The target was phosphinothricin N-acetyltransferase from Bacillota.

Target sequence: MEEQKIIVRMADTRDAQEMLDIYEPYVKETAITFEYEPPALEEFSGRIKRTLERYPWLAAVDGERIAGYSYVSPFKDRAAYDWAVETTIYIRPIYKGQGIGRLLYGKLEAILKEQHILNLNACIAYPHPESIAFHEKMGYKTNAHFHKCGYKFDTWYDMIWMEKMLGEHPTQPVPILPVGEVDTDRILI

Starting minibinder sequence: SFKDMFSELFDEDDPEYEDQLEYFKDLYEMALEMARKDPYITEKQVENFYRQQIRLFVNDYLASR

Predicted structure:
Amino acid sequence: MEEQKIIVRMADTRDAQEMLDIYEPYVKETAITFEYEPPALEEFSGRIKRTLERYPWLAAVDGERIAGYSYVSPFKDRAAYDWAVETTIYIRPIYKGQGIGRLLYGKLEAILKEQHILNLNACIAYPHPESIAFHEKMGYKTNAHFHKCGYKFDTWYDMIWMEKMLGEHPTQPVPILPVGEVDTDRILI
Amino acid sequence: SFKDMFSELFDEDDPEYEDQLEYFKDLYEMALEMARKDPYITEKQVENFYRQQIRLFVNDYLASR
Repeated sequence: MEEQKIIVRMADTRDAQEMLDIYEPYVKETAITFEYEPPALEEFSGRIKRTLERYPWLAAVDGERIAGYSYVSPFKDRAAYDWAVETTIYIRPIYKGQGIGRLLYGKLEAILKEQHILNLNACIAYPHPESIAFHEKMGYKTNAHFHKCGYKFDTWYDMIWMEKMLGEHPTQPVPILPVGEVDTDRILI
Repeated sequence: SFKDMFSELFDEDDPEYEDQLEYFKDLYEMALEMARKDPYITEKQVENFYRQQIRLFVNDYLASR
């Protein structure tokens, strides 16, 4: 039996085309994302660059091929929300069911804990039992269900939010560290 | 039936057919159970969602072999 060697590393803009190749079919063919058109490469690269200013963007790599990626963004753009993020993950379809999502989220969460982030929120198309089951296994719980809130493919879709806490909320939280101030090499090795 | 829909999207003669049929059928049945508990979700919406997921998998699978 051939052993699969998936490693997780920090992504950068050189990975943009390959990750966009993963994302584009989800945009064009599914309601998993409510984006109507795939972003241009330059826009997608910009998203990666902007994210990396403060947050991790990780790629799971099988040899030279990216099998999936995951990143976070601010939950809301106000300082009171600094300790809360929205998580995003995309797995290439042929790599699903191989534990890659768990590997990506495990590394992502380890980095986020070092950044003093406390709240993780995932926005999930509904009904999407495999994504819901994955997030539940990772310790998330559903806390909101919005009905017919997204329109795509001549259809109204529901969406849910699932949340996870990385730790207890202290009376005085520690300020967030940008990802560049975390020893991510120690975590990703 | 679900098998009829699945066979519209994935070749019955492909060596992965039985494993993928079982995988997607399990997910589809779970989604139907979720829909039965939710007055805002119809069975047609579940069918449309799974046609999308199956097509996405098939296109990637065929491009990869």

All structures and binding outcomes here were computed, and none was tested by experiment.

## Variant 1: F49L, D60I

Following F49L and D60I, the binder was predicted to bind more weakly than the starting design, which remained the template for further swaps. Phe49 had rested against target Ile32 and His128, while Asp60 had formed a salt bridge with target Arg92 and a hydrogen bond to the Ile94 backbone. An isoleucine side chain can make neither polar bond, a plausible cost, though the variant could not be placed reliably on the target.

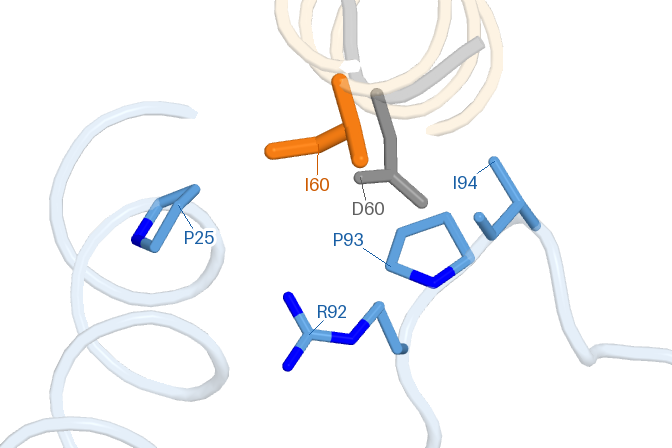
D60I beside target Arg92, Pro93 and Ile94, with the old side chain gray, the new one orange and target residues blue. In every panel, a dashed line is a polar contact in that particular model; the text follows the consensus of the predictions, so the two can differ.

## Variant 2: Y40H, V46W, L56K

Carrying Y40H, V46W and L56K, the binder formed a far weaker predicted interaction than the template. Tyr40 had touched target His147, Val46 had grazed target Pro127, and Leu56 had nestled among target Pro25, Tyr26, Thr30 and Pro93. No dependable complex emerged, but putting a charged lysine into that largely nonpolar patch may have been costly.

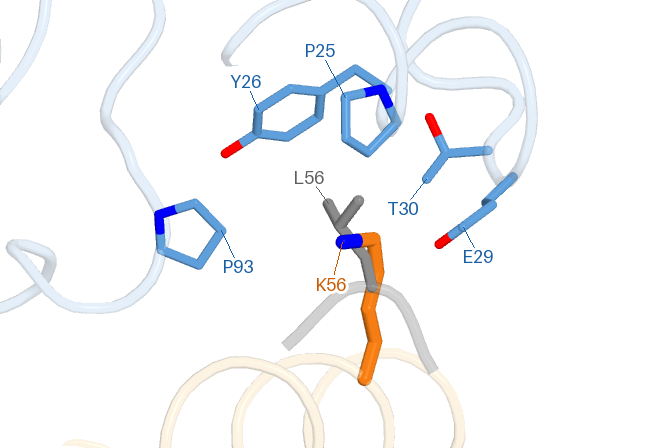
L56K among target Pro25, Tyr26, Thr30 and Pro93.

## Variant 3: L56Q, F57W

With L56Q and F57W engineered in, the binder was modelled as a looser partner. Both original side chains had leaned on target Pro93, and the positions of their replacements were uncertain. Polar glutamine may have suited the patch less well than leucine, although its effect could not be separated from that of Trp57.

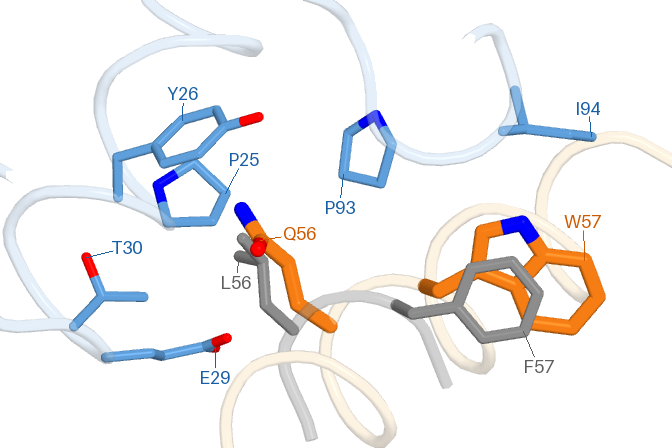
L56Q and F57W near target Tyr26, Pro93 and Ile94.

## Variant 4: F49Y, Q52I, L56Y

After F49Y, Q52I and L56Y, predicted binding weakened. Gln52 had lain against target Thr30 and Phe153, hydrogen-bonding to target Tyr157 and the backbone of target Ala31. Isoleucine cannot supply those bonds, and the tyrosines enlarged side chains already in contact with the target. Without a trustworthy structure, either explanation remained possible.

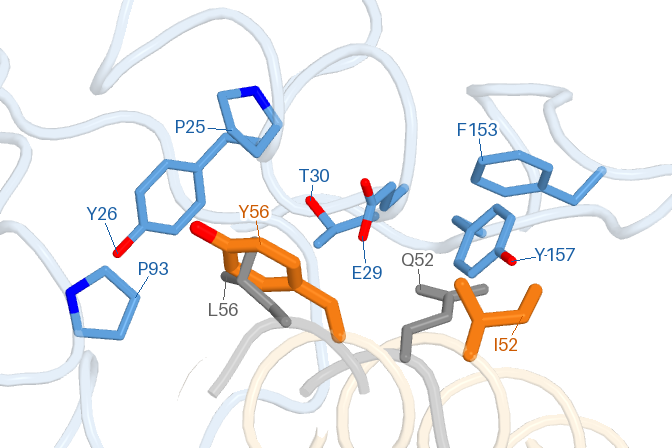
L56Y and Q52I near target Tyr26, Thr30, Phe153 and Tyr157.

## Variant 5: F49Y, R55H

Carrying F49Y and R55H, the binder roughly matched the template in predicted affinity, and neither swap was kept. Tyr49 left target Ile32 for Pro129 and hydrogen-bonded to target His128. His55 bonded to target Glu29, which arginine had only brushed. However, binder Leu27, Met30 and Ala31 lost contacts along the target's Pro127 to Glu130 stretch, so gains and losses may have cancelled.

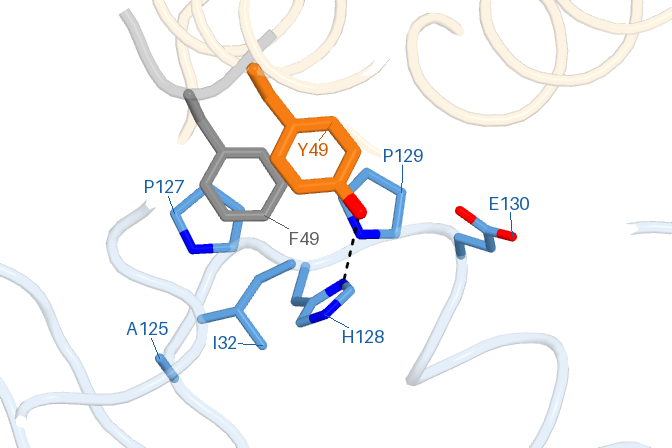
F49Y beside target Ile32, His128 and Pro129.

## Variant 6: M30Y, Q52Y

Introducing M30Y and Q52Y made the binder a much looser predicted partner. Met30 had rested on target Pro129, and Gln52 had bridged target Ala31 and Tyr157. The new arrangement was unresolved, but a bulky ring at position 52 would probably struggle to reproduce glutamine's hydrogen-bond geometry.

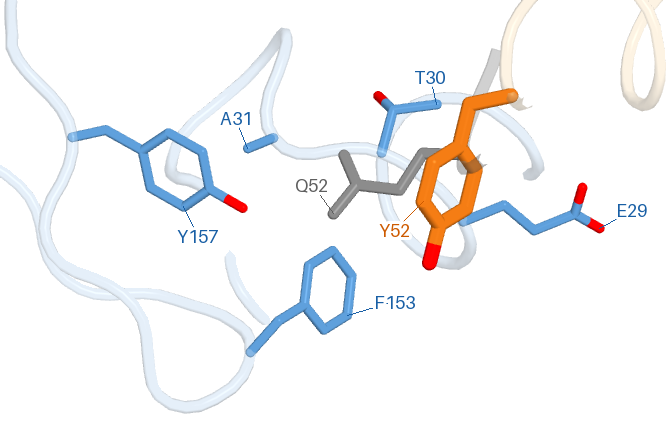
Q52Y near target Thr30, Ala31, Phe153 and Tyr157.

## Variant 7: L56A, S64D

Following L56A and S64D, the binder was expected to bind more weakly. Ser64 had only skimmed target Arg65, Arg92 and Ile94, whereas Leu56 had filled the patch around target Tyr26. Alanine probably left that patch underfilled, though the modelled complex was too uncertain to show it.

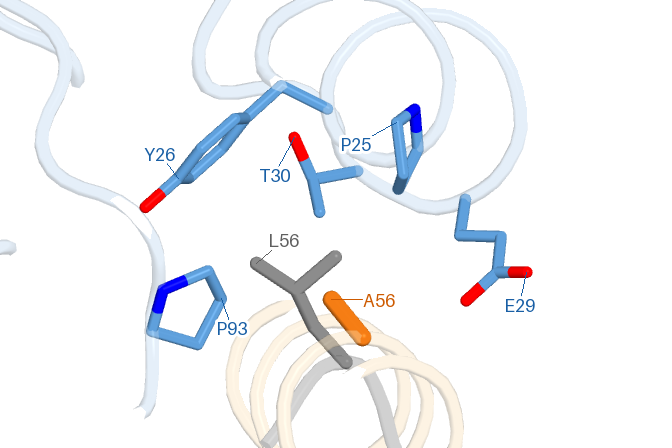
L56A among target Pro25, Tyr26, Thr30 and Pro93.

## Variant 8: D38S, I41V

Carrying D38S and I41V, the binder formed a stronger predicted interaction and became the template. Asp38 had sat near the like-charged target Asp158, and Ser38 hydrogen-bonded to it instead. The smaller Val41 kept touching target Pro127 and Asp158 but released Tyr126, which gained a backbone hydrogen bond with binder Met34. Although some contacts were lost elsewhere, relief of charge repulsion offered a likely explanation. Neither swap was tested alone.

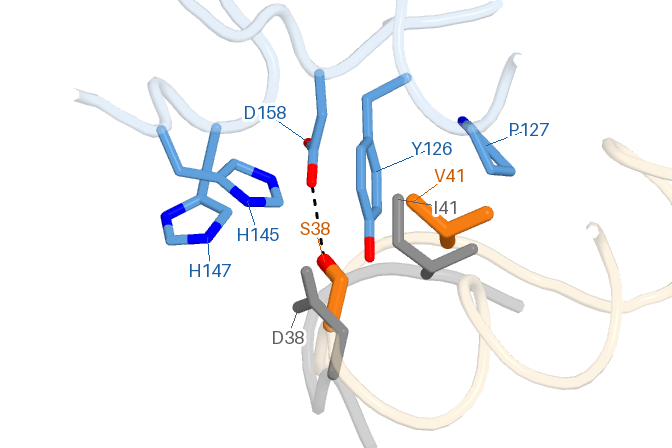
I41V and D38S near target Tyr126, Pro127 and Asp158.

## Variant 9: M34Y, S38D

With M34Y and S38D built in, the binder was modelled as a far looser partner than the new template. Flexible Met34 had fitted against target Tyr126, Pro127, Pro129 and Ile132, where a rigid ring might not. S38D also restored the negative charge that had faced target Asp158. Both could have hurt, and no reliable structure distinguished them.

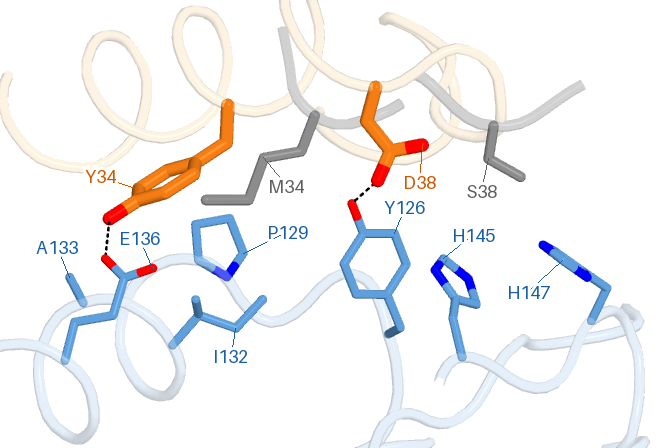
M34Y and S38D near target Tyr126, Pro129, Ile132 and His147.

## Variant 10: Q45T, Q53S

After Q45T and Q53S, the binder was predicted to hold the target more weakly. Thr45 preserved glutamine's contacts with target Thr155 and Tyr157. Gln53 had lightly touched target Thr30, Ile32 and Lys96, while the shorter serine grazed only Ile32. Binder Gln52 even regained hydrogen bonds, so the contacts did not readily explain the decline.

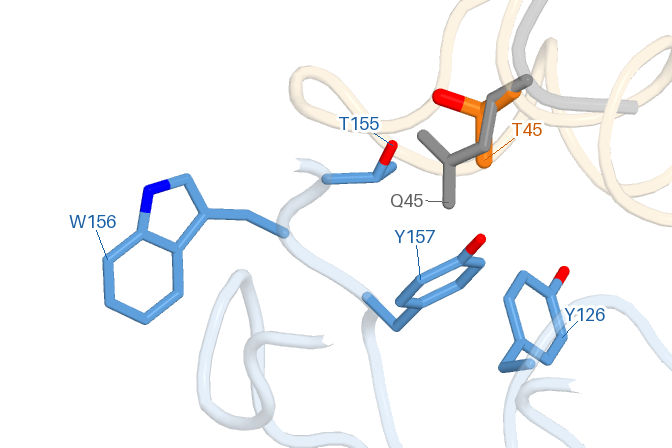
Q45T beside target Thr155, Trp156 and Tyr157.

## Variant 11: M30F, M34I, D60E

Bearing M30F, M34I and D60E, the binder formed a far weaker computed interaction than the template. Both methionines had covered target Pro129, and Asp60 had paired with target Arg92. The variant's placement was uncertain. Stiffer side chains may have fitted the proline poorly, or glutamate's extra length may have spoiled the polar bonds despite its conserved charge.

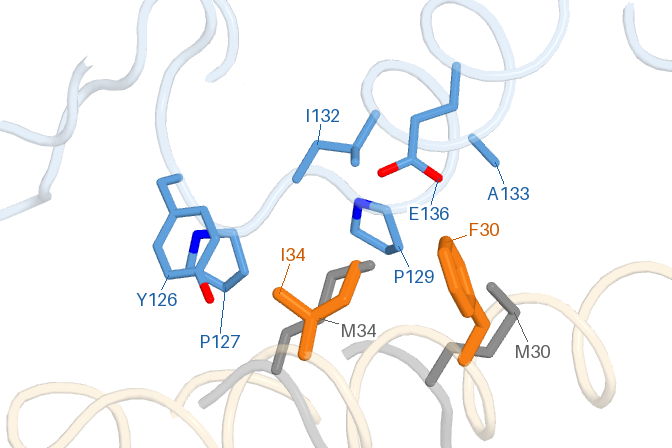
M34I and M30F near target Tyr126, Pro127, Pro129 and Ile132.

## Variant 12: Y40Q, Q52R

Engineering in Y40Q and Q52R gave a looser predicted partner. Gln40 still touched target His147 and Lys148, though without tyrosine's broad ring. Arg52 gave up target Thr30, reached Phe153 and bonded to the Glu29 backbone. Elsewhere, Ser38 lost its hydrogen bond to target Asp158 and Gln45 left target Tyr157, perhaps outweighing the gains.

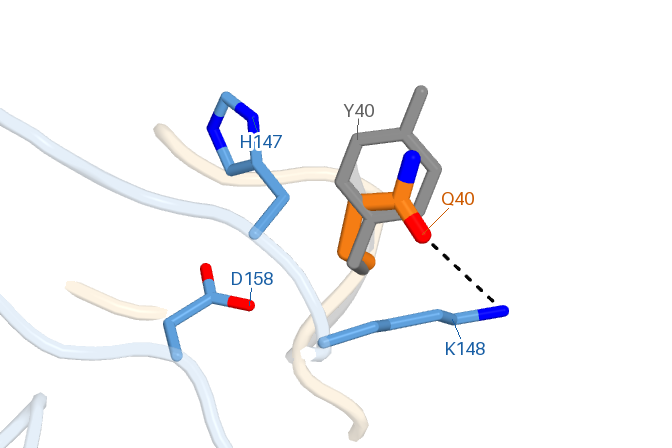
Y40Q beside target His147, Lys148 and Asp158.

## Variant 13: M30K, Q45T, F57W

Following M30K, Q45T and F57W, the binder was predicted to bind more strongly, and all three swaps entered the template. Lys30 stayed on target Pro129, Thr45 on target Thr155 and Tyr157, and Trp57 on target Pro93, though no longer on Ile94. The gains lay elsewhere: Phe49 reached target Ala31, and Gln52 bonded to that residue's backbone and to target Tyr157. Those bonds had also appeared in variant 10, so they alone could not explain the improvement.

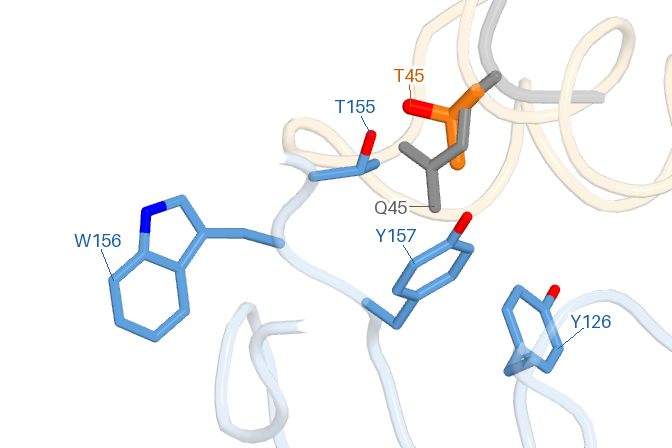
Q45T near target Tyr126, Thr155 and Tyr157.

## Variant 14: Y23R, S38V, F49T

Carrying Y23R, S38V and F49T, the binder formed a much weaker modelled interaction than the template. Arg23 turned a hydrogen bond with target Glu130 into a salt bridge. However, Val38 lacked the hydroxyl that had bonded to target Asp158, and Thr49 lost phenylalanine's hold on target Ala31, Ile32 and His128. The new charge pair apparently could not make up for these losses.

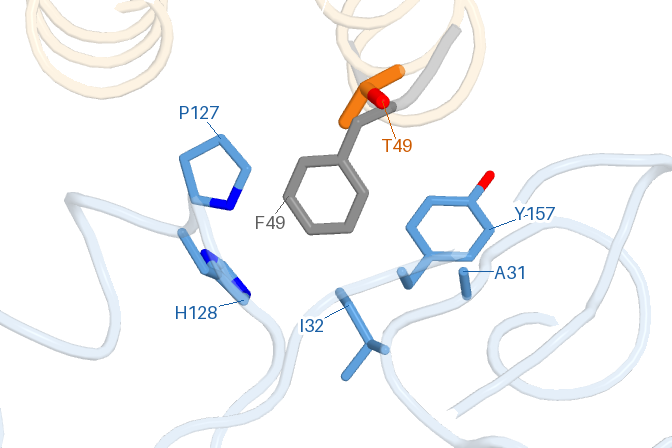
F49T near target Ala31, Ile32 and His128.

## Variant 15: K30M, R55K

With K30M and R55K introduced, the binder was expected to be a looser partner. Methionine touched target Pro129 as lysine had, and neither residue at position 55 engaged the target steadily. Binder Phe49 lost its contact with target Ala31, suggesting an indirect effect of unclear origin.

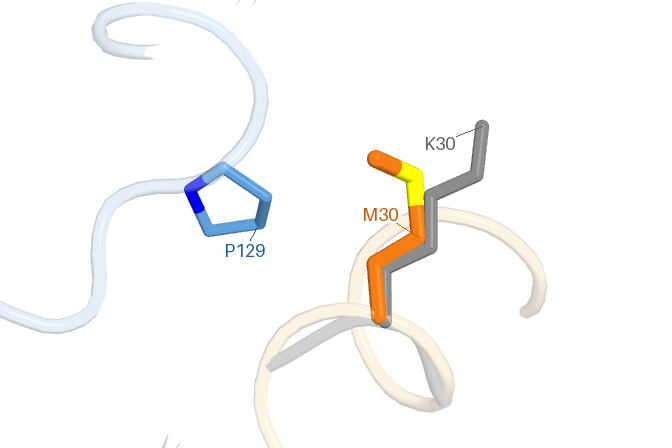
K30M beside target Pro129.

## Variant 16: T42S, Y50M

After T42S and Y50M, predicted binding strengthened, and this variant became the template. Position 42 had no lasting target contact before or after, and Met50 gave up tyrosine's contact with target Pro129. Its neighbor Phe49, however, added target Ala125 and Tyr157. The swaps may have helped indirectly by letting that ring settle more fully.

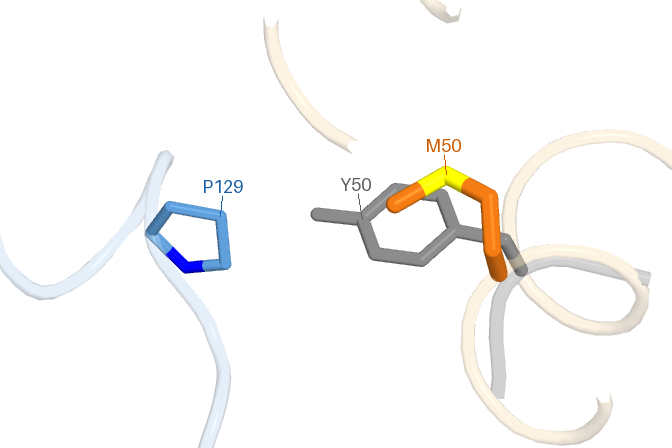
Y50M near target Pro129.

## Variant 17: D4E, S64N

Bearing D4E and S64N, the binder about equalled the template in computed affinity, so the template stayed. Position 4 remained out of steady contact. Where serine had only grazed the target, Asn64 hydrogen-bonded to target Arg65 and rested on Ile94. These additions at the binder's tip seemed to matter little.

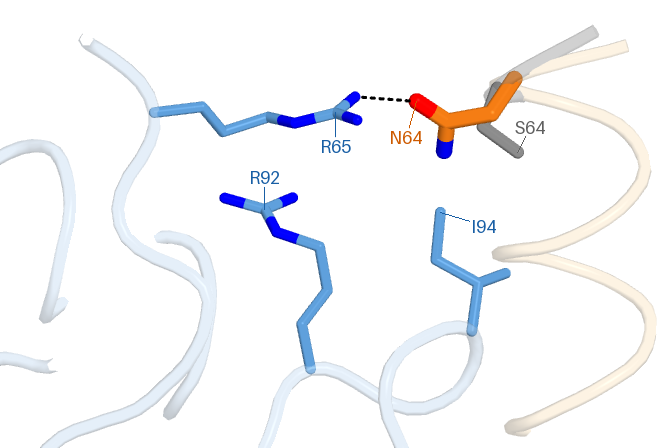
S64N beside target Arg65, Arg92 and Ile94.

## Variant 18: N48A, F49Y

With N48A and F49Y engineered in, the binder became a far looser predicted partner. Ala48 brushed target Tyr157, where asparagine had made no steady contact. Tyr49 again bonded to target His128 and touched Pro129, but abandoned target Ala31, Ile32, Ala125, Pro127 and Tyr157. F49Y had been tolerated in variant 5, perhaps because phenylalanine then had less packing to lose, although the accompanying swap also differed.

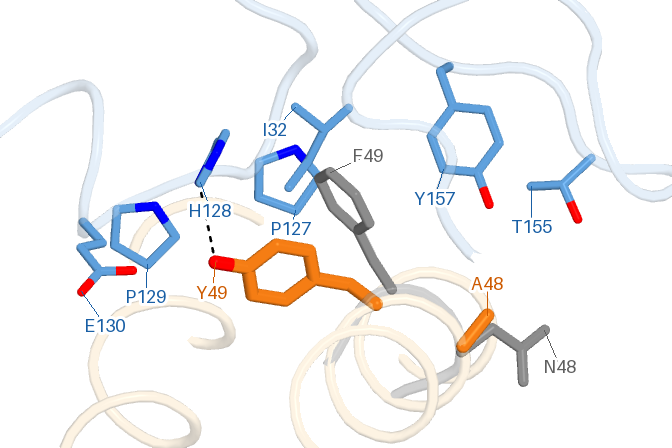
F49Y and N48A near target Ile32, His128, Pro129 and Tyr157.

## The resulting design

Variant 16 was the best overall, with far stronger predicted binding than the start and a confidently modelled interface. It carried M30K, D38S, I41V, T42S, Q45T, Y50M and F57W.

Final sequence: SFKDMFSELFDEDDPEYEDQLEYFKDLYEKALEMARKSPYVSEKTVENFMRQQIRLWVNDYLASR

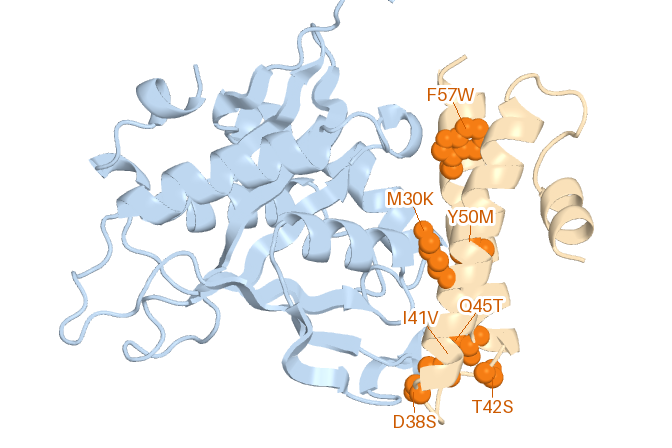
The whole final complex, with the target pale blue, the binder pale orange and side chains that differ from the start as orange spheres.

## What the predictions favored

Because swaps always came in groups, preferences at single positions were inferences. On the binder's third helix, the predictions favored a nonpolar ring, Phe49, against target Ile32 and His128, and a medium-sized aliphatic residue, Leu56, between target Tyr26 and Pro93. They also favored polar side chains of a particular reach: Gln52 for target Ala31 and Tyr157, and Asp60 for target Arg92 and Ile94.

On the second helix and the following loop, they favored flexible Met34 against the target surface from Tyr126 to Ile132, aromatic Tyr40 by target His147, and a small, neutral hydrogen-bond donor, Ser38, facing target Asp158.

The predictions argued against a negative charge at binder position 38, a smaller or hydroxyl-bearing residue at 49, and a charged, polar, tiny or aromatic one at 56. Every variant that replaced Met34, Gln52 or Asp60 also fared worse. New polar bonds brought no predicted benefit in variants that gave up the packing of Phe49.